# Nanobody design against a Brassiceae pentatricopeptide repeat-containing protein

Target sequence: MTLAPLLKLCLHSGYVWASEAVHGYACKIGLDSDEFVGGGLVNIYLKFGKVKEGRVLFEEMPERDVVLWNLMLKAYLDMGFKEEAVELSSAFHRSGLYPNETTLRLLDRVSGDDSEGDK

Starting nanobody, numbered sequentially along the chain like the target: QVQLVESGGGLVQAGDSLRLSCAASGRTISTYTVAWFRQAPGKEREFVAAIDRSGRSTYYADSVRGRFTISKDNAKNTVNLRMNSLKSEDTAIYYCAATRFALLDYVPNEPWYLYWGQGTQVTVSS

Predicted starting complex, target first:
């Protein structure tokens, strides 16, 4: 049984405490660094405003794909954490991954005047 | 939404100088890193020069260092590339590109630019 269905249920149901229990269980069995489980946990933490917890897990993952980088970047921008978004964008560049169009549009928000073109 | 339009290309002789201009509309260029790339026939697009958002840091490909100068004119909302001592090897379509992605020490490479102009042709004959 994978944890992905449980993670999706946590996001849909709004049970943030269930996500912390899933995180604890994943750590106990050594899956917290798994790309699918780790990415899902980061997404859940960010959706519920637990940005510090999401960033800690993001940093502990051995590999991160473009989608995960975009989720983290978007979370910082949506919450107004511009300094963290700038730092993250530099780290993204150093990762060696190529950006996709979503990445580029998020980066346009990082260092710009957010009053232009937003909404 | 930023729109970029290059101008100033043309046919010149080796040793001549030429000035390209990249005019921006929609937003001020002062918040963007702007770079020039060029593509010669049958070759991949290559980096030429870049200028950071402040206009203080400039970067050049080794093949053009000392001959080309990039500058920013915030009042005209343009970025200019002055090209001196042109060689036949400089023949290419020149594109300007812009990004708000900021690097402290390095210009972003090609995949990191969101906005691109349509290009202007520079042809250097012997």
């Amino acid at each position: 049984m994978t944890l992905a269905p449980l993670l999706k249920l946590c996001l849909h149901s709004g049970y943030v405490w269930a996500s912390e229990a899933v995180h604890g269980y994943a750590c106990k069995i050594g899956l917290d660094s798994d790309e699918f489980v780790g990415g899902g946990l980061v997404n859940i933490y960010l959706k519920f405003g637990k940005v510090k917890e999401g960033r800690v897990l993001f940093e502990e993952m051995p590999e991160r794909d473009v989608v995960l980088w975009n989720l983290m970047l978007k979370a910082y921008l949506d919450m107004g954490f511009k300094e963290e978004a700038v730092e993250l964008s530099s780290a993204f560049h150093r990762s060696g991954l190529y950006p996709n169009e979503t990445t580029l549009r998020l980066l346009d928000r990082v260092s710009g005047d957010d009053s232009e073109g937003d909404k | 939404q930023v729109q970029l339009v290059e101008s100033g290309g043309g046919l010149v002789q080796a040793g001549d100088s030429l000035r390209l201009s990249c005019a921006a509309s929609g937003r001020t260029i002062s918040t963007y890193t702007v770079a020039w790339f060029r593509q010669a026939p049958g070759k991949e697009r290559e980096f030429v020069a870049a200028i950071d958002r402040s206009g203080r840091s400039t970067y050049y490909a080794d093949s053009v260092r000392g001959r080309f100068t990039i500058s920013k004119d915030n009042a005209k909302n343009t970025v200019n590339l002055r090209m001196n001592s042109l060689k036949s090897e400089d023949t290419a379509i020149y594109y300007c590109a812009a990004t708000r992605f900021a690097l402290l020490d390095y210009v972003p490479n090609e995949p990191w630019y969101l906005y691109w102009g349509q290009g202007t042709q520079v042809t250097v004959s012997s």

All structures and binding effects described here were predicted by computation, and none was measured.

## The contacts around target D108 and Y98

The first mutant combined three changes to the nanobody: R27K, Y32D and Y113T. In the starting design, which served as the reference, R27 in CDR1 formed a salt bridge with target D108, Y32 grazed the same aspartate, and Y113 in CDR3 grazed target L104. The mutant was far inferior by the score, and no reliable binding pose was predicted. An aspartate near D108 may have been repelled, or the loss of an aromatic ring may have unsettled CDR3, but the effects could not be separated.

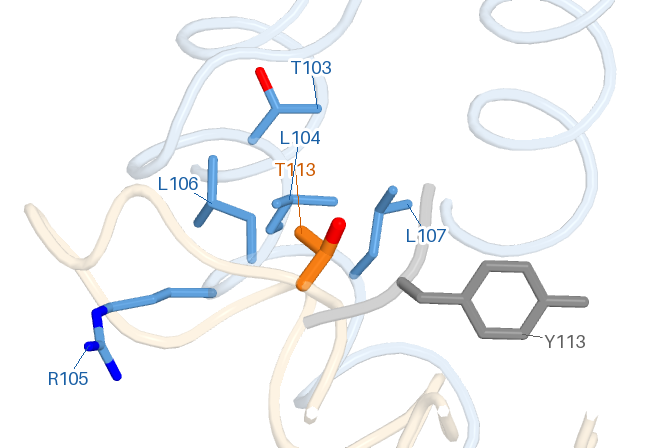
Y113T overlaid on the reference pose near target L104, R105 and L107, with the old side chain gray, the new one orange and target residues blue. The close-ups each come from a single predicted structure, whose polar contacts are dashed; some don't hold up in repeat predictions, and the text doesn't count them.

P111E replaced a CDR3 proline that rested against target Y98 and P99. By the score it was far inferior, leaving no dependable pose. Those two target rings offer a largely nonpolar surface, which probably could not repay the cost of stripping water from a carboxylate.

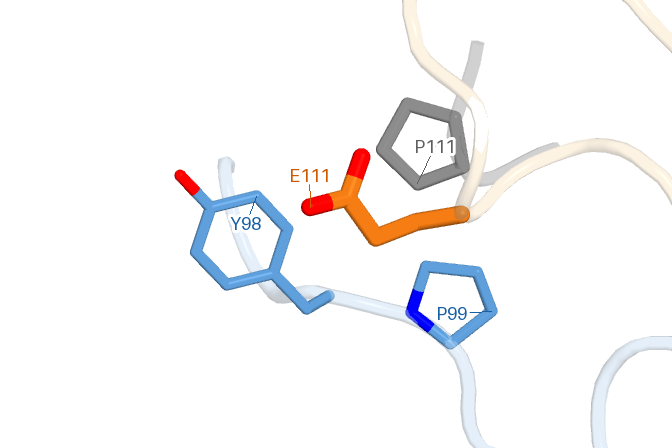
P111E beside target Y98 and P99.

R27L put a leucine in place of the arginine that paired with target D108. The score was essentially level, and the starting design remained the reference. The leucine made no lasting contact, while binder Y106 settled against target H93. The salt bridge appeared dispensable, as ion pairs exposed to water often are.

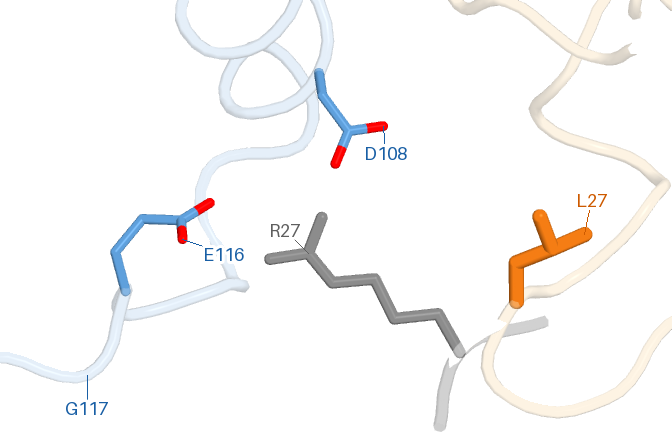
R27L with target D108, E116 and G117.

The next mutant paired R100N with P111E. In CDR3, R100 had lain against target D108 and hydrogen-bonded to its backbone, while P111 had met target Y98 and P99. This pair proved far inferior by the score and could not be placed with confidence. Since P111E had done as much alone, the result said little about N100.

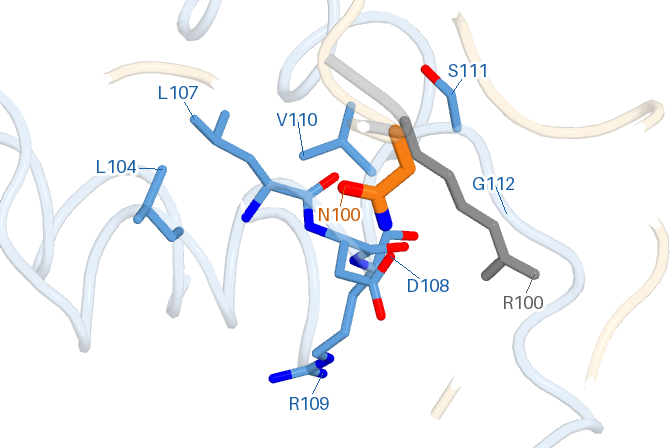
R100N overlaid on the reference pose near target L107, D108 and S111.

R53A and L114R were tried together. R53 in CDR2 had donated a hydrogen bond to the backbone of target S111, and L114 in CDR3 had leaned on target L104, R105 and D108. The mutant was comparable to the reference by the score and was not kept. A53 had no steady partner. R114 still lay against L104 and R105 and formed a salt bridge with D108, but its charge sat close to that of R105, and binder R27 lost its own bridge. Gains and losses plausibly cancelled.

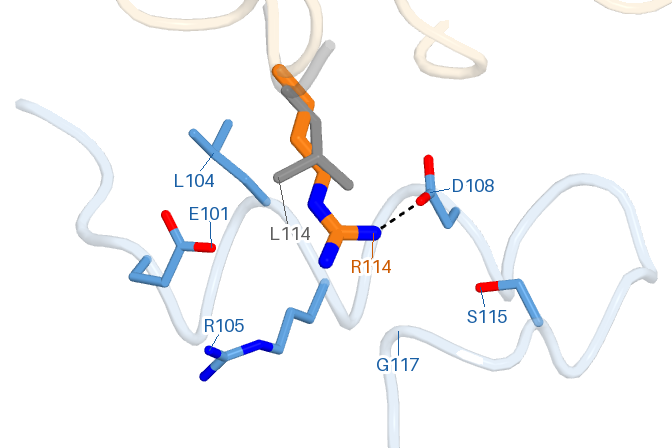
L114R among target E101, L104, R105 and D108.

## CDR3 along the target helix bearing H93

A102L and L103V changed neighbouring CDR3 residues. A102 had no regular contact with the target, and L103 sat against target H93. The mutant was superior by the score and became the reference. L102 just reached target S111, while V103 kept H93 and added target S90. The shorter, branched valine may have fitted the helix more closely, although neither change was tested alone.

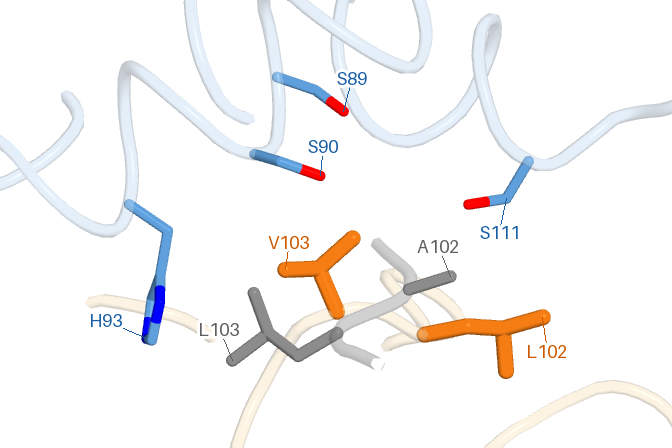
L103V and A102L near target S89, S90, H93 and S111.

The following mutant carried F101Y and P111L. Binder F101 had nestled against target S89, H93 and L107, and P111 now touched only target Y98. The score ranked this mutant inferior. Y101 hydrogen-bonded to H93 and lay against H93, L107 and S111, L111 retained Y98, and binder Y106 gained a bond to the H93 backbone. However, binder R100 lost its packing against target D108 and S111, and V103 left target S90. The larger side chains may have disturbed their neighbours by more than the new bonds were worth.

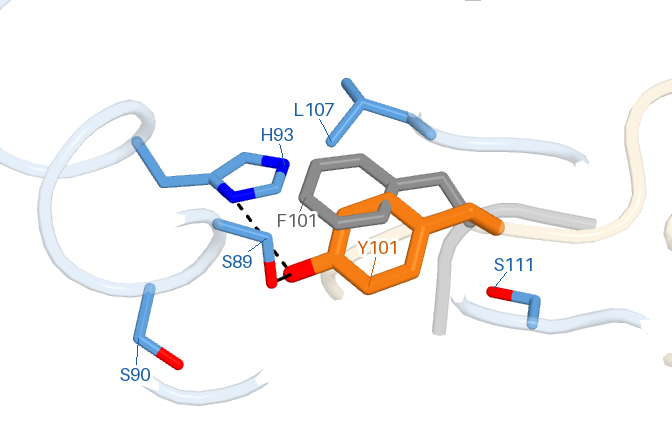
F101Y with target S89, H93, L107 and S111.

## The ends of CDR3 and target L104 to S111

Y113E exchanged a binder tyrosine that only brushed target L104 for a glutamate. This single change was far inferior by the score, with no credible pose. So light a contact could hardly explain the loss. The ring may instead have supported the shape of CDR3, including the neighbouring W112.

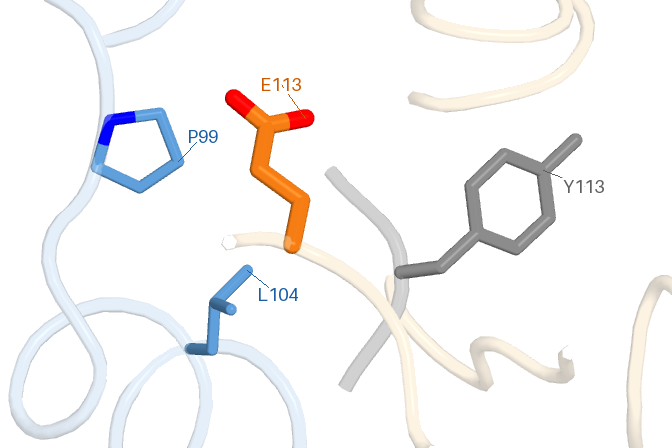
Y113E overlaid on the reference pose beside target P99 and L104.

Y32L, R100H and L114R came next. Binder Y32 had grazed target D108, and L114 had covered target L104, R105 and D108. In the current reference, R100 formed salt bridges with target D108 and E116, and both packed against and hydrogen-bonded with D108 and S111. The combination was inferior by the score.

The pose moved, L32 made no steady contact, and H100 kept only packing against D108. R114 formed salt bridges with target E101 and D108. Binder L102, N109 and P111 picked up contacts, while V103 lost target S90. These gains probably fell short of replacing the arginine network, which a shorter, mostly neutral histidine could not reproduce.

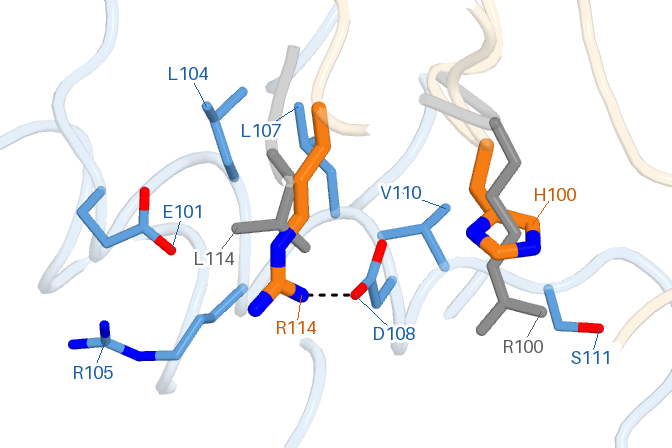
L114R and R100H with target E101, R105, D108 and S111.

P111N and W112L altered adjacent residues of CDR3. P111 had touched target Y98, and W112 had spread across target F92, H93, P99 and L107. The resulting mutant was far inferior by the score and had no trustworthy pose. Leucine offers much less surface than tryptophan, and asparagine brings a polar group to a nonpolar site, so either could have been responsible.

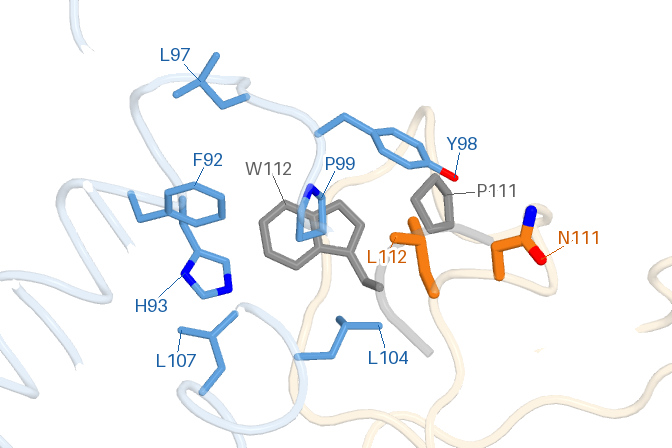
W112L and P111N near target F92, H93, Y98, P99 and L107.

Y113G removed the binder side chain that skimmed target L104. Again the score was far inferior, and the prediction did not settle on a pose. Because glycine adds no charge, this suggested that the ring itself mattered, although the added backbone flexibility may also have hurt.

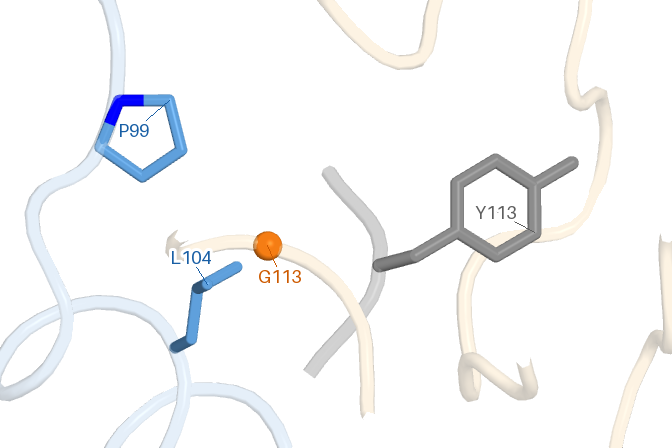
Y113G overlaid on the reference pose beside target P99 and L104.

Another mutant joined R100Y, V103L and Y113M. Binder R100 had engaged target D108, S111 and E116, V103 had met target S90 and H93, and Y113 had lightly touched target L104. By the score, the mutant was far inferior, and its placement was unreliable. Leucine at 103 had been tolerated in the starting design, so the loss of the arginine or of the ring at 113 was the likelier cause.

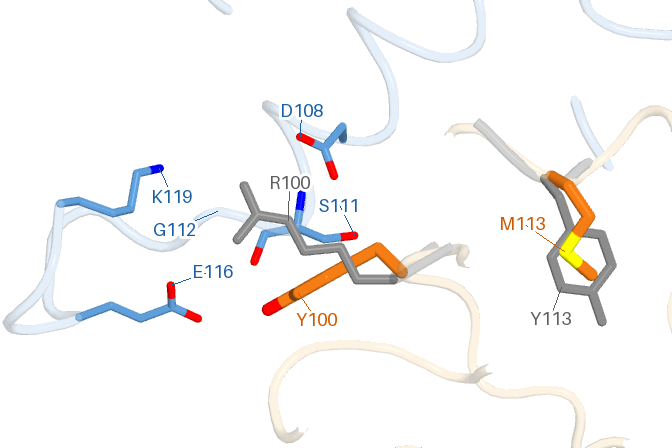
R100Y and Y113M overlaid on the reference pose, with target D108, S111 and E116.

R100P, L102F and Y113W replaced the same arginine, along with binder residues that grazed target S111 and L104, respectively. This mutant roughly matched the reference by the score and was not adopted. In a shifted pose, P100 lay against target L107 and D108, F102 reached target V86 and V110, and W113 still brushed L104. Binder Y32 and Y115 closed onto D108, while V103 lost target S90. New packing apparently offset the missing salt bridges, and tryptophan may have preserved the support that tyrosine gave.

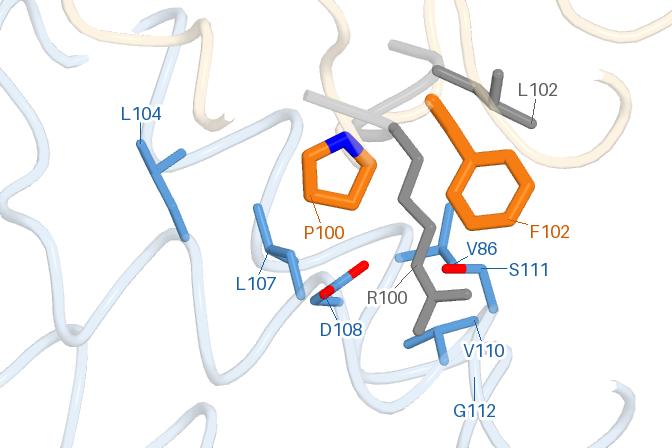
R100P and L102F with target V86, L107, D108 and V110.

## The target surface around H93 and Y98

N109Q lengthened a binder CDR3 side chain that had no consistent contact with the target. It was superior by the score and was carried forward. Q109 just touched target Y98. The extra methylene may have helped it reach the ring, but so faint a contact did not fully explain the gain.

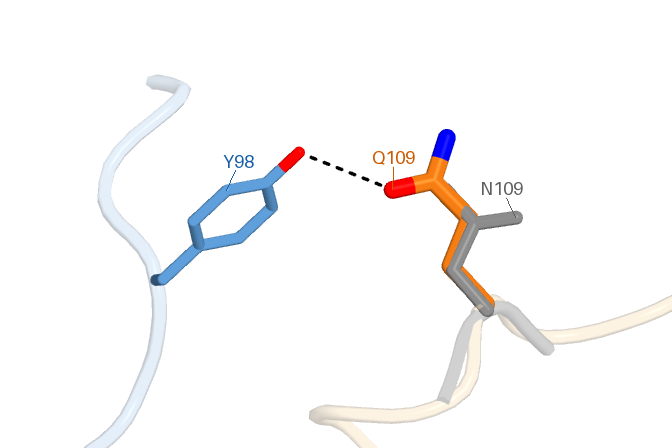
N109Q beside target Y98.

F101N, D105E and P111V were then made together. Binder F101 had rested on target S89, H93 and L107, D105 had no steady partner, and P111 had touched target Y98. The score placed this mutant superior to the reference, and all three changes were kept.

N101 hydrogen-bonded to target H93, S111 and the backbone of L107, while still packing against L107. V111 covered both Y98 and P99, and E105 remained without a steady contact. Binder Y106 gained packing and a backbone hydrogen bond at H93, though W112 lost L107. A compact amide seemed to suit the polar groups around 101, and valine the nonpolar surface at 111, but no single change could be credited.

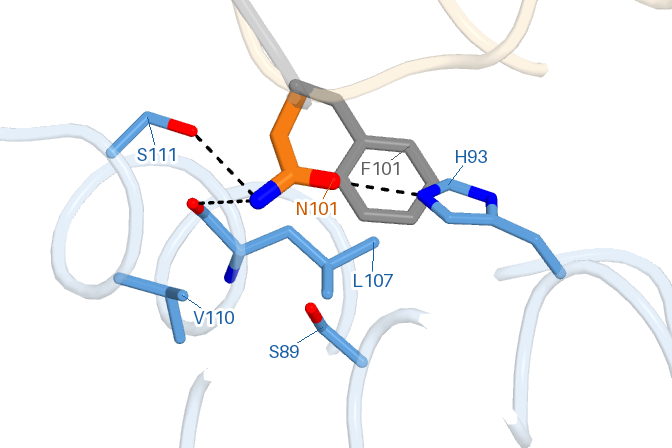
F101N among target S89, H93, L107 and S111.

R27A, R100H and V111I were applied to this new reference. Binder R27 had bridged to target D108 and touched E116, R100 had engaged D108, S111 and E116, and V111 had lain on target Y98 and P99. The mutant came out inferior by the score. A27 had no steady contact, whereas I111 kept both partners. As the pose shifted, H100 bonded to target H93 and packed against L107, and binder N101 lost its contacts with both. Since R27 had earlier been expendable, the histidine was the likeliest cause, trading the arginine network for contacts that N101 had already supplied.

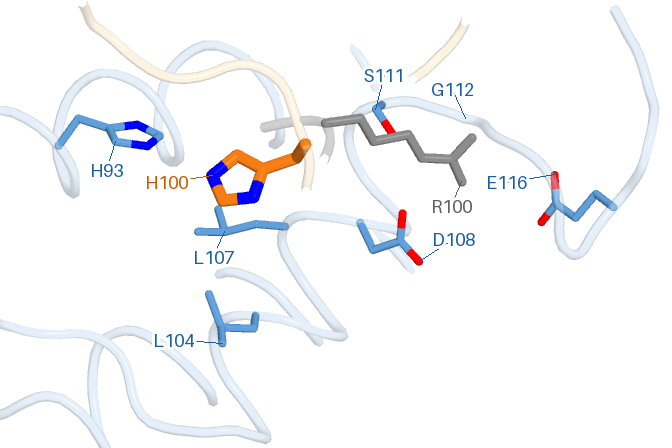
R100H with target H93, L107, D108, S111 and E116.

A further mutant held R53S, Y106G and Y113F. Binder R53 and Y113 had only grazed target S111 and L104, respectively, while Y106 had packed against target H93 and bonded to its backbone. This set was inferior by the score. Neither S53 nor G106 held a contact, and F113 still brushed L104. Binder Q109 gained a hydrogen bond to target Y98, but N101 and V103 both lost contacts with H93. Removing the Y106 ring probably loosened the cluster around that histidine, although the other changes may have contributed.

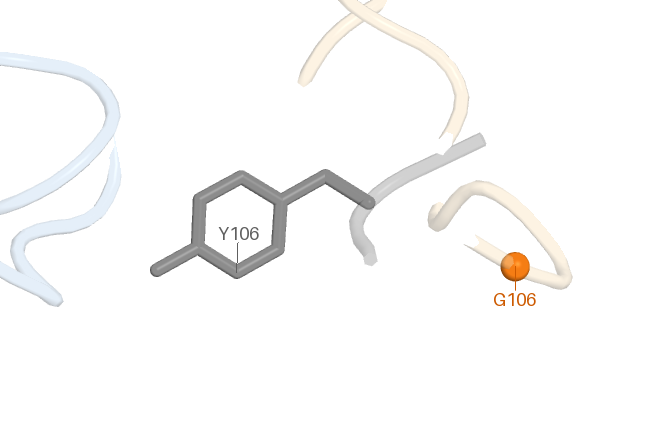
Y106G, with the old binder overlaid on the new pose and no target residue near enough to be drawn.

W112F reduced the binder ring system that lay across target F92, H93 and P99. The change was far inferior by the score, and no convincing pose remained. Aromatic character alone was evidently insufficient, and the site probably needed the full breadth of the indole.

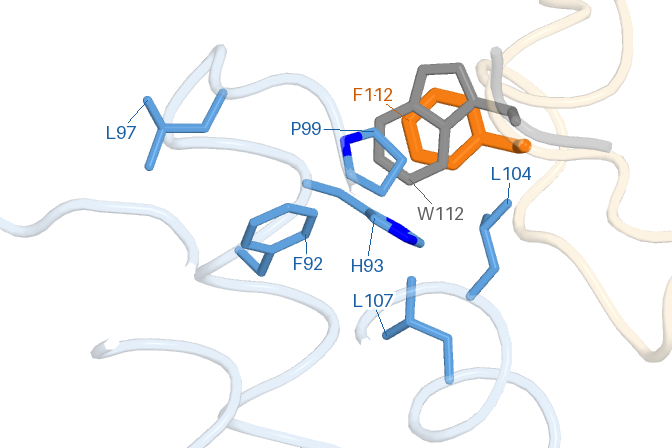
W112F with target F92, H93, P99 and L107.

## What the target wants from a binder

The best design carried F101N, A102L, L103V, D105E, N109Q and P111V. It was far superior to the start by the score, and its interface was predicted with moderate confidence.

Final sequence: QVQLVESGGGLVQAGDSLRLSCAASGRTISTYTVAWFRQAPGKEREFVAAIDRSGRSTYYADSVRGRFTISKDNAKNTVNLRMNSLKSEDTAIYYCAATRNLVLEYVPQEVWYLYWGQGTQVTVSS

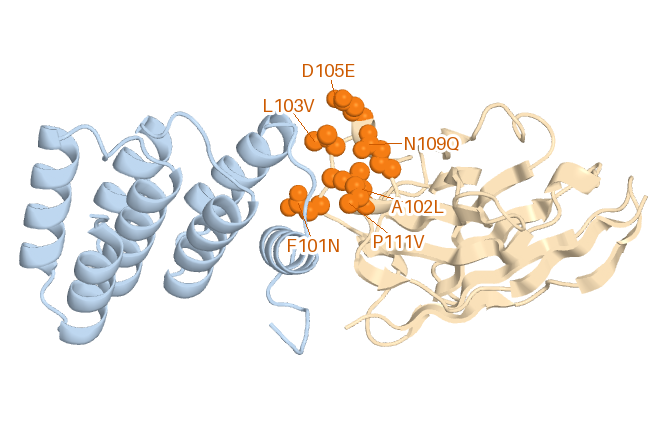
The final complex, with the target pale blue, the binder pale orange and the side chains that differ from the start as orange spheres.

The predictions favored an interface carried mainly by CDR3. They called for tryptophan at binder position 112, against target F92, H93 and P99, and a compact nonpolar residue such as valine or proline at 111, against Y98 and P99. Around target H93, they favored asparagine at 101, valine at 103 and tyrosine at 106, though the evidence for each came from combined changes. Glutamine at 109 helped on its own.

Near target D108, S111 and E116, the predictions favored keeping arginine at binder position 100; only proline, alongside other changes and in a shifted pose, held level. Binder L114 covered target L104, R105 and D108, and arginine there showed no advantage. CDR1 added contacts to D108 through Y32 and R27, but the latter appeared replaceable, as did R53 in CDR2.

The predictions argued against glutamate at 111, a smaller side chain at 112, and any of the nonaromatic residues tried at 113. Although Y113 scarcely met the target, only mutants with an aromatic ring there kept a confident pose.